A phenylalanine in a loop near the N-terminus marked our site on the target, a ribosome hibernation promoting factor from Victivallales. The rest of the site combined further aromatic rings with a threonine and several charged side chains. The binder was a nanobody of 123 residues. Every structure and binding effect here was computed, and none was measured.

The target sequence was: MNLNLTGRQFDITPSIREYVEARIAAVTEDKTLNITSVNVVMDREKTRFQTNIVLNCKYHVFEATVEDFDLYKSFDAAADKINVQLTKLKEKLRDNHQAEPLREAESKSEAAAADSAE

The starting nanobody was: QVQLQESGGGLVQAGGSLRLSCTTSGLTGELTLVSWFRQAPGEEREFVGAILWSDGSTDYADSVKGRFTISRDNAKNTFYLQMNSLKTEDTAVYYCAALVRDVRNKYGPQLYWGQGTQVTVSS

Predicted structure:
Amino acid sequence: MNLNLTGRQFDITPSIREYVEARIAAVTEDKTLNITSVNVVMDREKTRFQTNIVLNCKYHVFEATVEDFDLYKSFDAAADKINVQLTKLKEKLRDNHQAEPLREAESKSEAAAADSAE
Amino acid sequence: QVQLQESGGGLVQAGGSLRLSCTTSGLTGELTLVSWFRQAPGEEREFVGAILWSDGSTDYADSVKGRFTISRDNAKNTFYLQMNSLKTEDTAVYYCAALVRDVRNKYGPQLYWGQGTQVTVSS
């Protein structure tokens, strides 16, 4: 899995990179999704930051874009939107084979996201 | 290296005013953007306001619009948050953040944070 992180109108510092890498690792933890790449673009326009995340897996592409005055909030919200989309895909796959542990998967994703925020 | 230091926090009565300062040191380049945030215990960090260095334009959170004003003093590398008509809801730790281009390194503008100053508004 390849992670590409780009800053526009400002540079990605080591602390930003470390934060993004930790959060994306948590979101992409489930190997059954066969995630191949994640592209994160953080763009500044005047007083606002916009984070765009494109996540590729074998047969699917997921995208989220969030704007905020807080760089980290723009990224966290975009990552949350990606995680919701991944969770919905996992539910469809489980409904085709098994109809059980949806609540546990959602709870674990939320806990992992909280841990990665550090 | 660039450091930000907030000052001017303290205890104030509701309806009162307080002026926060954010002083930059170690600045070896130009400022691009200065933002103020606040965080009350148990809550997420909340945007307060920002000033764009190039043209002085400002943005404010709806909750403080008309009561808070951001200004700058270019000669002192100091930024101010004037807080008027304070409410108990304004109680929080206030942080300044700055986007600074350091001419000594090859990177573009980088984001720096201060350590915060406490503002407490009593009824």

Residues were numbered sequentially along each chain, without an antibody scheme. At the start, the binder's CDR3 lay against target F10, D11, T13 and R44, while CDR1 and CDR2 gathered around target K46, T47 and F49. Its framework met target F69, D70 and K73. Each candidate was made from the working design, the best so far, and only an improvement was carried forward.

## Candidate 1: T32V/D59L

The predicted effect of T32V/D59L on binding was strongly negative. In CDR1, T32 had only grazed target R44, whereas D59 in CDR2 had hydrogen-bonded to target T47 and rested against F69. The variant could not be placed reliably. Leucine's side chain cannot form that bond, a plausible cause, though the two substitutions were not separated.

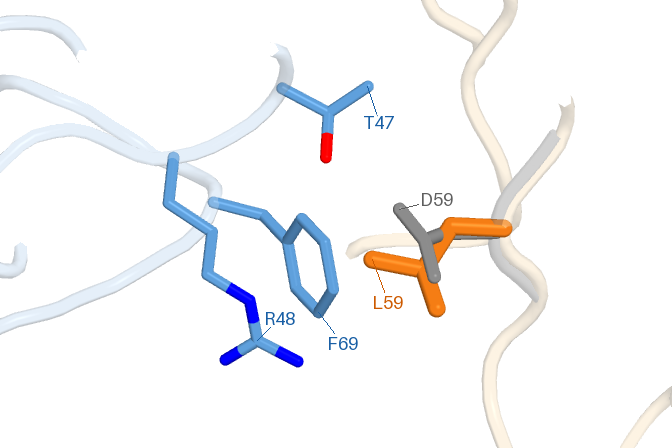
D59L is overlaid on the earlier pose, with the old side chain gray, the new one orange, and target T47, R48 and F69 blue. These views use one predicted model apiece and draw its polar contacts as dashes; the text follows the consensus of the predictions, so the two can differ.

## Candidate 2: D59S

Scored against the target, D59S showed a large loss in predicted affinity. No trustworthy pose emerged, and this time one substitution was responsible. Serine can hydrogen-bond, but it is shorter than aspartate and uncharged, so the bond to target T47 may have depended on reach, charge or both.

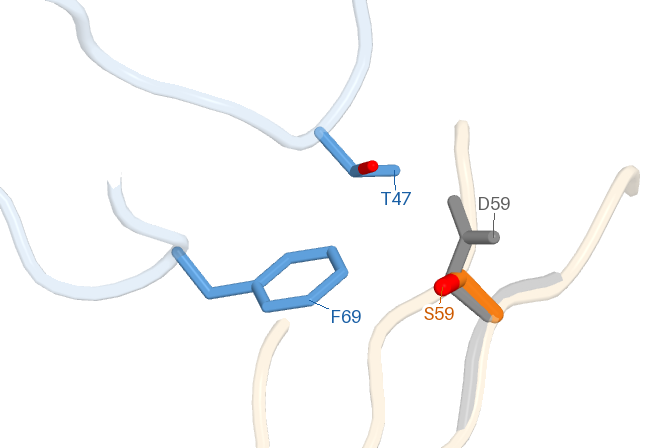
D59S is laid onto the earlier pose beside target T47 and F69.

## Candidate 3: L33Q/Y107N

According to the structural model, L33Q/Y107N greatly decreased binding. L33 in CDR1 had nestled against target T47 and F49, while Y107 in CDR3 had merely brushed target D11. With the new pose uncertain, we could only suspect that polar glutamine was a poor replacement for leucine beside an aromatic ring.

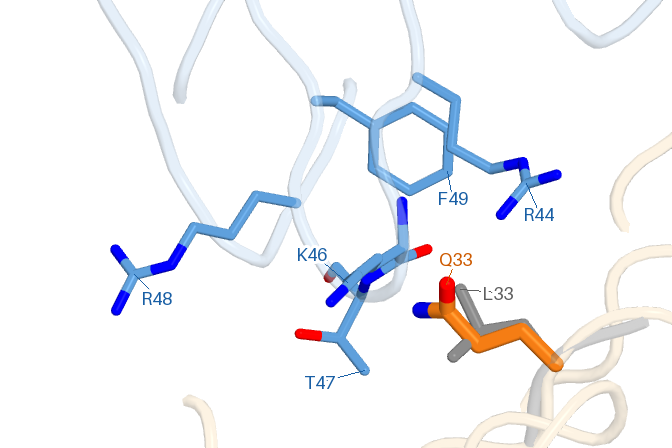
L33Q is superimposed on the earlier pose near target T47 and F49.

## Candidate 4: L52P/W53A/G108E/P109K

The L52P/W53A/G108E/P109K variant was expected to bind far more weakly than the working design. In CDR2, L52 had touched target K46, and W53 had no lasting partner. In CDR3, G108 and P109 had both hydrogen-bonded through their backbones to target D11, with P109 also lying against target F10. No dependable arrangement was found. Removing proline may have loosened CDR3, but any of the substitutions could have contributed.

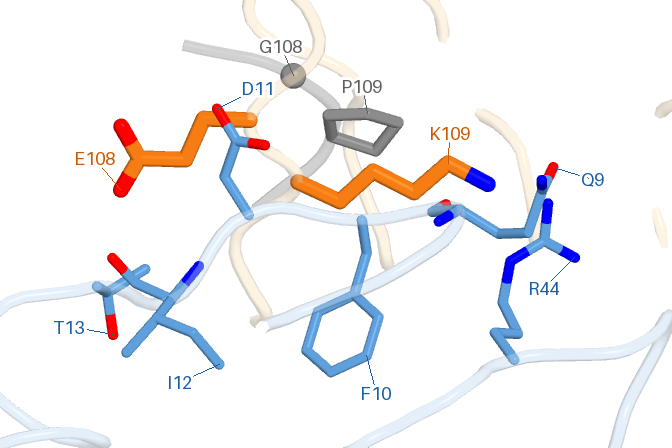
P109K and G108E are overlaid on the earlier pose near target F10, D11 and R44.

## Candidate 5: T32E/G108T

T32E/G108T was predicted to be affinity-enhancing. Where the binder's T32 had hardly reached target R44, the longer, negatively charged glutamate formed a salt bridge. In CDR3, position 108 traded glycine's backbone hydrogen bond to target D11 for threonine's packing against target F10. Either new contact could have explained the gain, and both substitutions entered the working design.

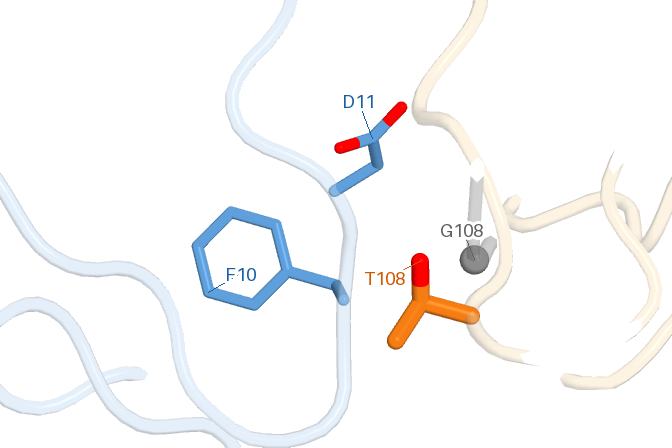
G108T is shown with target F10 and D11.

## Candidate 6: N105L/L111F

The modelled effect of N105L/L111F on binding was negative. Within CDR3, position 105 had no steady target contact before or after. L111 had skimmed target L71, and the phenylalanine instead settled against target F49. That pairing of rings looked reasonable, so the contacts did not explain the loss, and the working design stood.

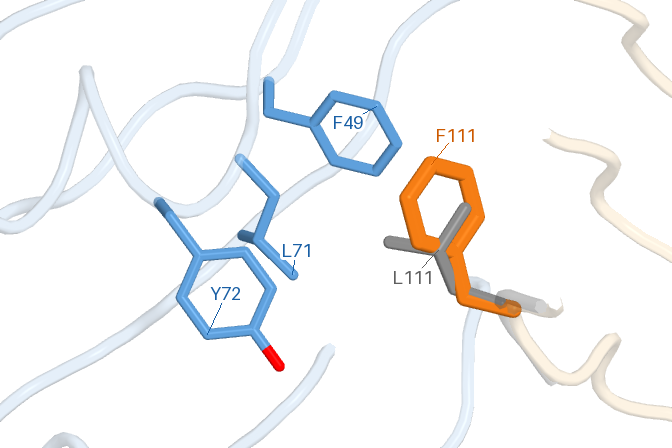
L111F appears among target F49, L71 and Y72.

## Candidate 7: E32K/A50L/D59N/T108G

E32K/A50L/D59N/T108G, assessed against the target, gave a large drop in computed affinity. There was no reliable pose to inspect, but there were several suspects. Lysine put a positive charge where the binder's E32 had paired with target R44. Leucine added bulk where A50 in CDR2 had fitted against target T47, asparagine neutralized D59, and glycine removed the side chain that had met target F10.

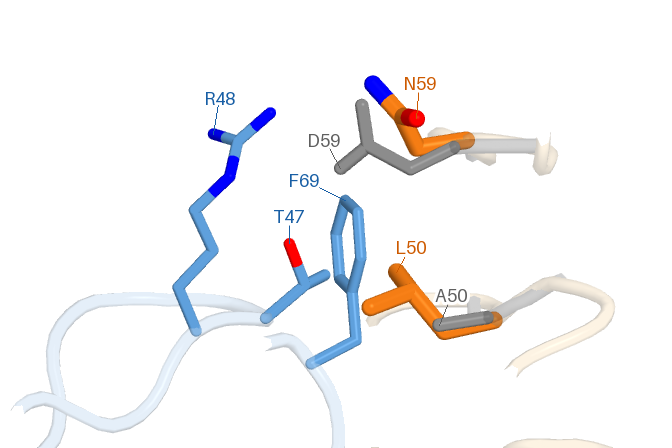
D59N and A50L are placed on the earlier pose with target T47, R48 and F69.

## Candidate 8: D59F

In the model, D59F sharply decreased binding. A ring in CDR2 might have seemed a natural partner for target F69, yet no convincing complex formed. Phenylalanine is bulky and cannot supply aspartate's hydrogen bond to target T47. Together with the serine result, this suggested that the position needed a particular polar fit.

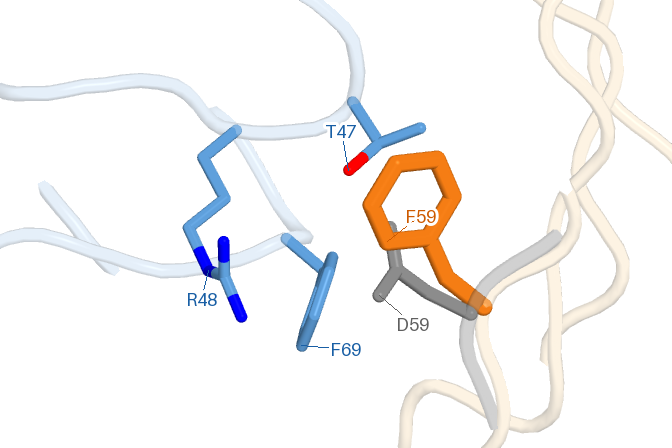
D59F is overlaid on the earlier pose beside target T47, R48 and F69.

## Candidate 9: L33F/L52I/N105G/T108V

We would have expected L33F/L52I/N105G/T108V to bind more weakly than the working design. The binder's F33 added contact with target K46, I52 kept target T47 but gave up K46, and V108 touched target D11 as well as F10. Position 105 stayed free. Although binder Q110 and L111 gained contacts, D59 lost its hydrogen bond to target T47, and binder R101 approached the similarly charged target R44. Those costs may have outweighed the extra packing.

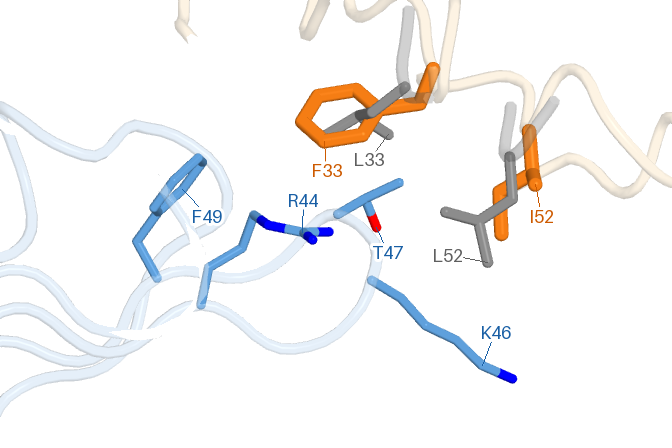
L33F and L52I are shown with target R44, K46, T47 and F49.

## Candidate 10: E32T/L52W/T108N/P109Y

E32T/L52W/T108N/P109Y was computed to be strongly affinity-lowering. It removed the binder's charge opposite target R44 and changed its contact with target F10 at position 108. It also put large rings where L52 had met target K46 and T47, and where P109 had met target Q9 and F10. The pose was unresolved, so crowding and the missing salt bridge remained conjectures.

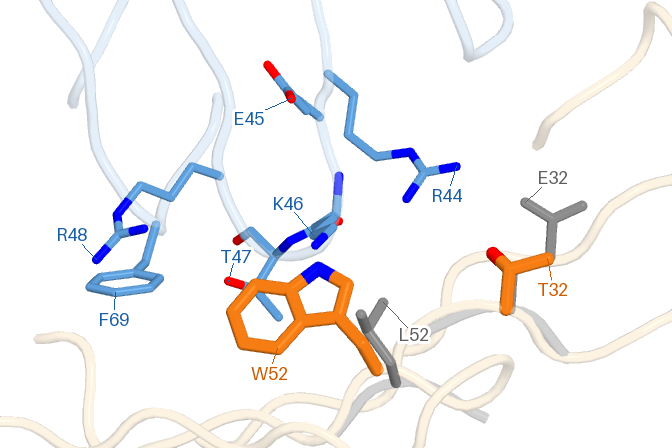
L52W and E32T are laid onto the earlier pose near target R44, K46 and T47.

## Candidate 11: T108Q

The predicted effect of T108Q on binding was positive. Threonine at this CDR3 position had simply leaned on target F10. Glutamine lay along target Q9, F10 and D11 and hydrogen-bonded to the backbone of Q9 and F10. Its length probably let it pack against the loop while delivering an amide to the exposed main chain. Q108 joined E32 in the working design.

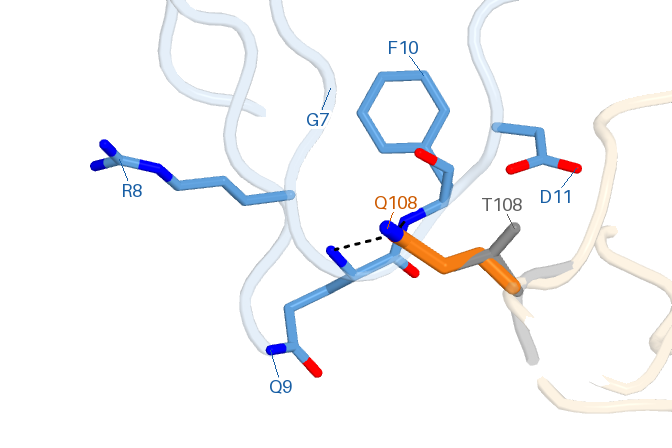
T108Q is shown along the target stretch from G7 to D11.

## Candidate 12: E32T/V34I/Q108N/P109Y

Scored against the target, E32T/V34I/Q108N/P109Y showed a steep fall in predicted affinity. V34 in CDR1 had made no stable contact, but E32 had paired with target R44, and Q108 and P109 had held the target's F10 loop. Asparagine retained an amide on a shorter arm, perhaps too short here. Without a credible pose, the loss could not be apportioned.

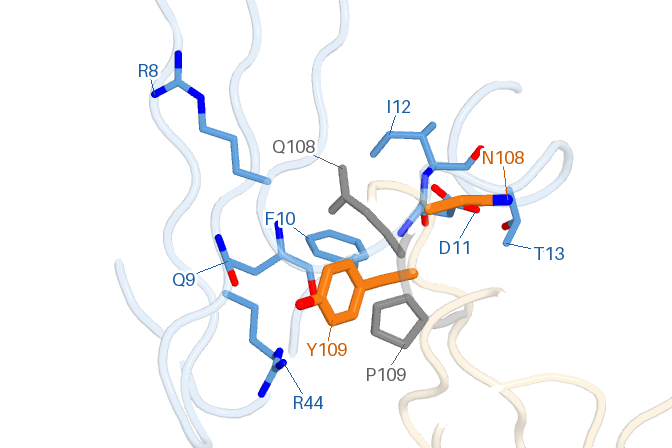
P109Y and Q108N are superimposed on the earlier pose near target Q9, F10 and D11.

## Candidate 13: L99V/N105G/Q108P/L111G

According to the model, L99V/N105G/Q108P/L111G greatly reduced binding. In the working design's CDR3, L99 had rested on target R44, N105 had by now acquired a hydrogen bond to target D11, and L111 had lightly touched target L71. These side chains were trimmed or removed, and Q108 lost its amide. The placement became doubtful, possibly because glycines and proline also reshaped the loop.

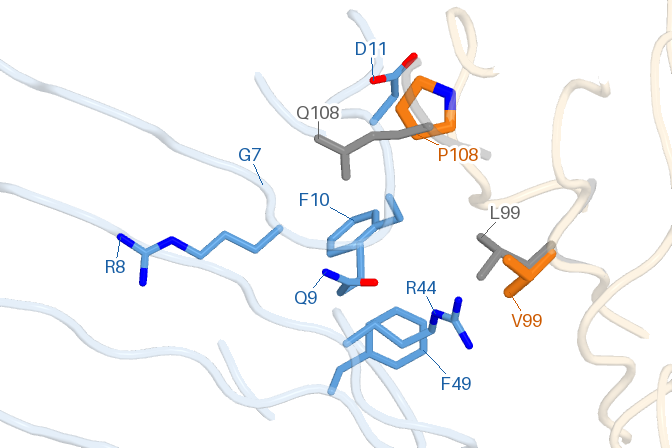
Q108P and L99V are overlaid on the earlier pose with target Q9, F10, D11 and R44.

## Candidate 14: L33Y

The L33Y variant was expected to bind much more weakly than the working design. Tyrosine kept this CDR1 position's contacts with target T47 and F49 and added K46, while binder Q110 gained a hydrogen bond to target D11. However, binder D59 lost its bond to target T47, just as in the candidate containing L33F. A ring at position 33 seemed to disturb that neighbouring interaction.

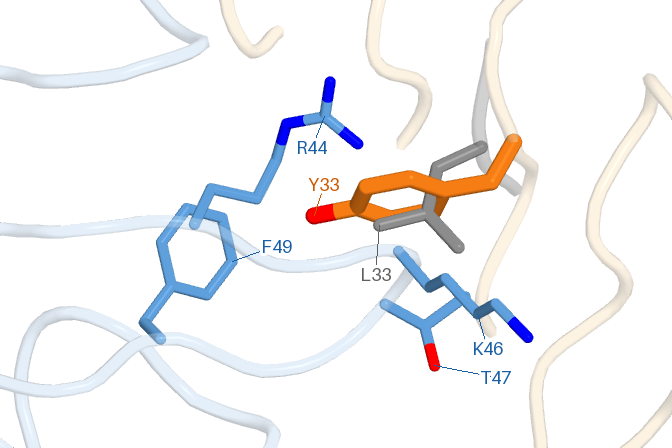
L33Y appears with target R44, K46, T47 and F49.

## Candidate 15: V100I

V100I was predicted to be roughly affinity-preserving. Neither valine nor isoleucine at this CDR3 position made persistent contact with the target, so the extra carbon presumably had little to act on. The working design was left as it was.

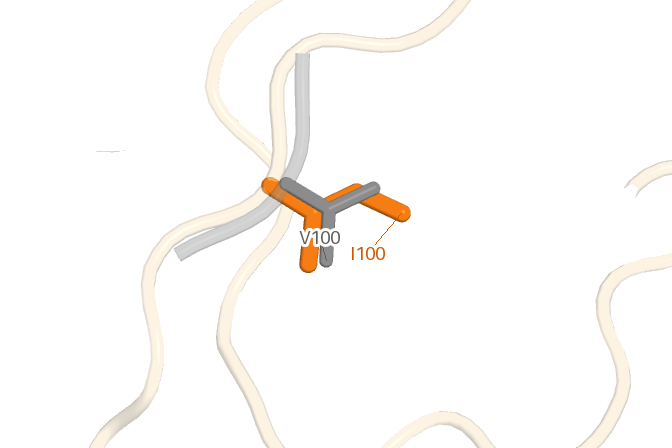
V100I is shown with no target residue near enough to draw.

## Candidate 16: L52P/Q108P

The computed effect of L52P/Q108P on binding was negative. In CDR2, P52 retained target T47 but lost K46. In CDR3, P108 still touched target F10 and D11 but lacked glutamine's hydrogen bonds to the target backbone. New contacts elsewhere, including a salt bridge from binder D55 to target K46, apparently did not compensate, and neither proline was kept.

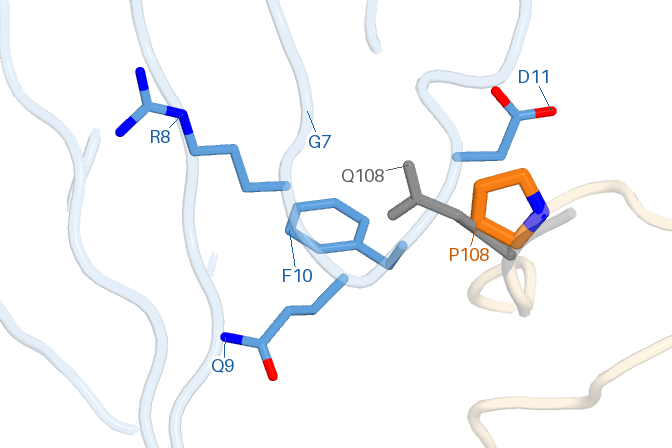
Q108P is shown beside target Q9, F10 and D11.

## Candidate 17: V100I/V103A/K106H/Y107S

V100I/V103A/K106H/Y107S, assessed against the target, gave a gain in predicted affinity. Of these CDR3 residues, only S107 reached the target, just grazing D11, while the unchanged binder L111 now sat against target L71. Direct contacts explained little, and a change in loop shape was one possibility. V100I alone had been neutral, which pointed to the other substitutions or to the combination. All four were carried forward.

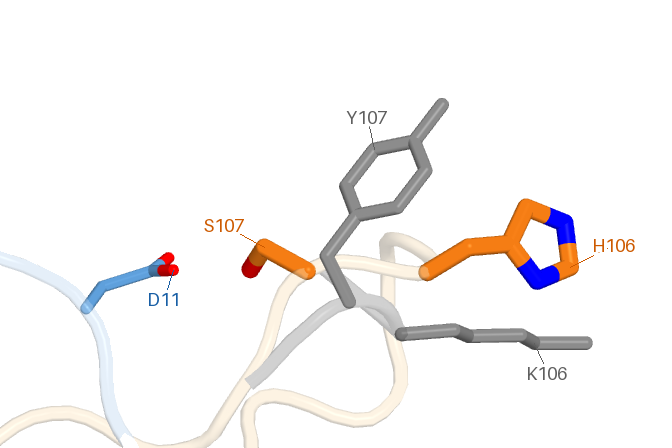
K106H and Y107S are shown with target D11.

## Candidate 18: D59E/S107A/P109K/L111V

In the structural model, D59E/S107A/P109K/L111V greatly decreased binding. The binder shifted, and its E59 formed a salt bridge with target R48 in place of the hydrogen bond to T47. Its K109 kept the backbone bond to target D11 but left Q9 and F10 and brought positive charge near target R44. Binder Q108 also lost its packing there, A107 no longer reached the target, and V111 still met target L71. Repulsion and a poorer fit around target F10 and T47 were plausible causes.

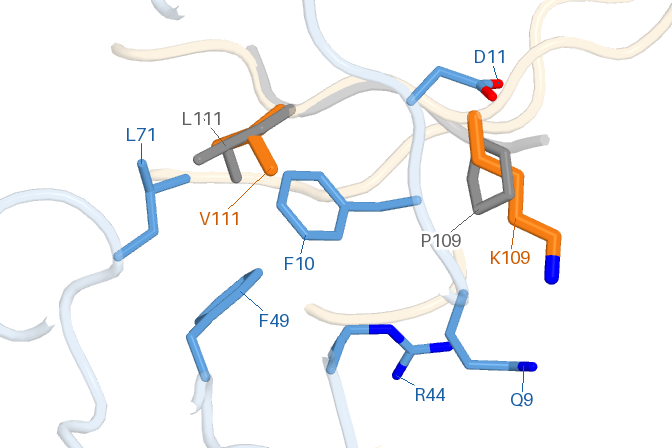
P109K and L111V appear with target F10, D11, R44 and L71.

## What the predictions favored

The best design overall was candidate 17, carrying T32E/V100I/V103A/K106H/Y107S/G108Q relative to the start. It was predicted to bind far better than the starting nanobody, and its interface was modelled with confidence.

Its sequence was: QVQLQESGGGLVQAGGSLRLSCTTSGLTGELELVSWFRQAPGEEREFVGAILWSDGSTDYADSVKGRFTISRDNAKNTFYLQMNSLKTEDTAVYYCAALIRDARNHSQPQLYWGQGTQVTVSS

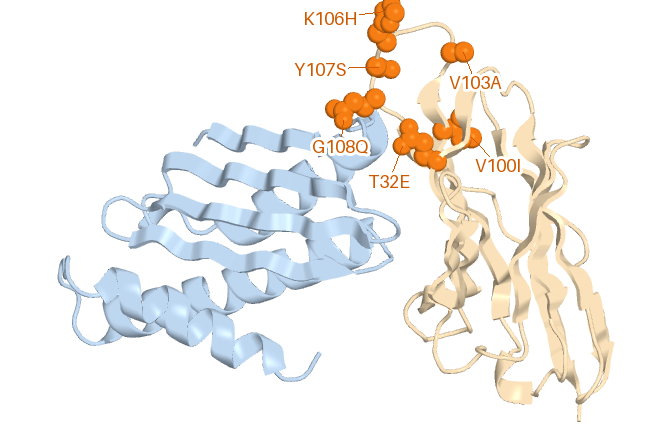
The whole final complex is shown with the target pale blue, the binder pale orange, and side chains that differ from the start as orange spheres.

At the target's F10 loop, the predictions favored glutamine at binder position 108, long enough to combine packing with hydrogen bonds to the target backbone. Proline at 109 supplied further packing and a backbone bond to target D11, though it was only ever replaced alongside other residues.

Around target T47, they favored aspartate at binder position 59 and a medium-sized aliphatic side chain, leucine, at 33, supported by A50 and L52. Opposite target R44, an acidic residue at binder position 32 appeared suitable, although its contribution was never isolated.

The rest of the modelled interface included binder L99 against target F10 and R44, Q110 against target D11 and T13, and L111 against target L71. The framework, which was never varied, set aromatic F37, F47 and W113 against the patch containing target F69 and Y72. Its E44 and R45 paired with target K73 and D70, respectively.

The predictions argued against replacing binder D59 or putting a ring at 33 and, more tentatively, against removing P109 or bringing positive charge near target R44. They favored adding contacts only while preserving the hydrogen bond to target T47 and the close fit along the target's F10 loop.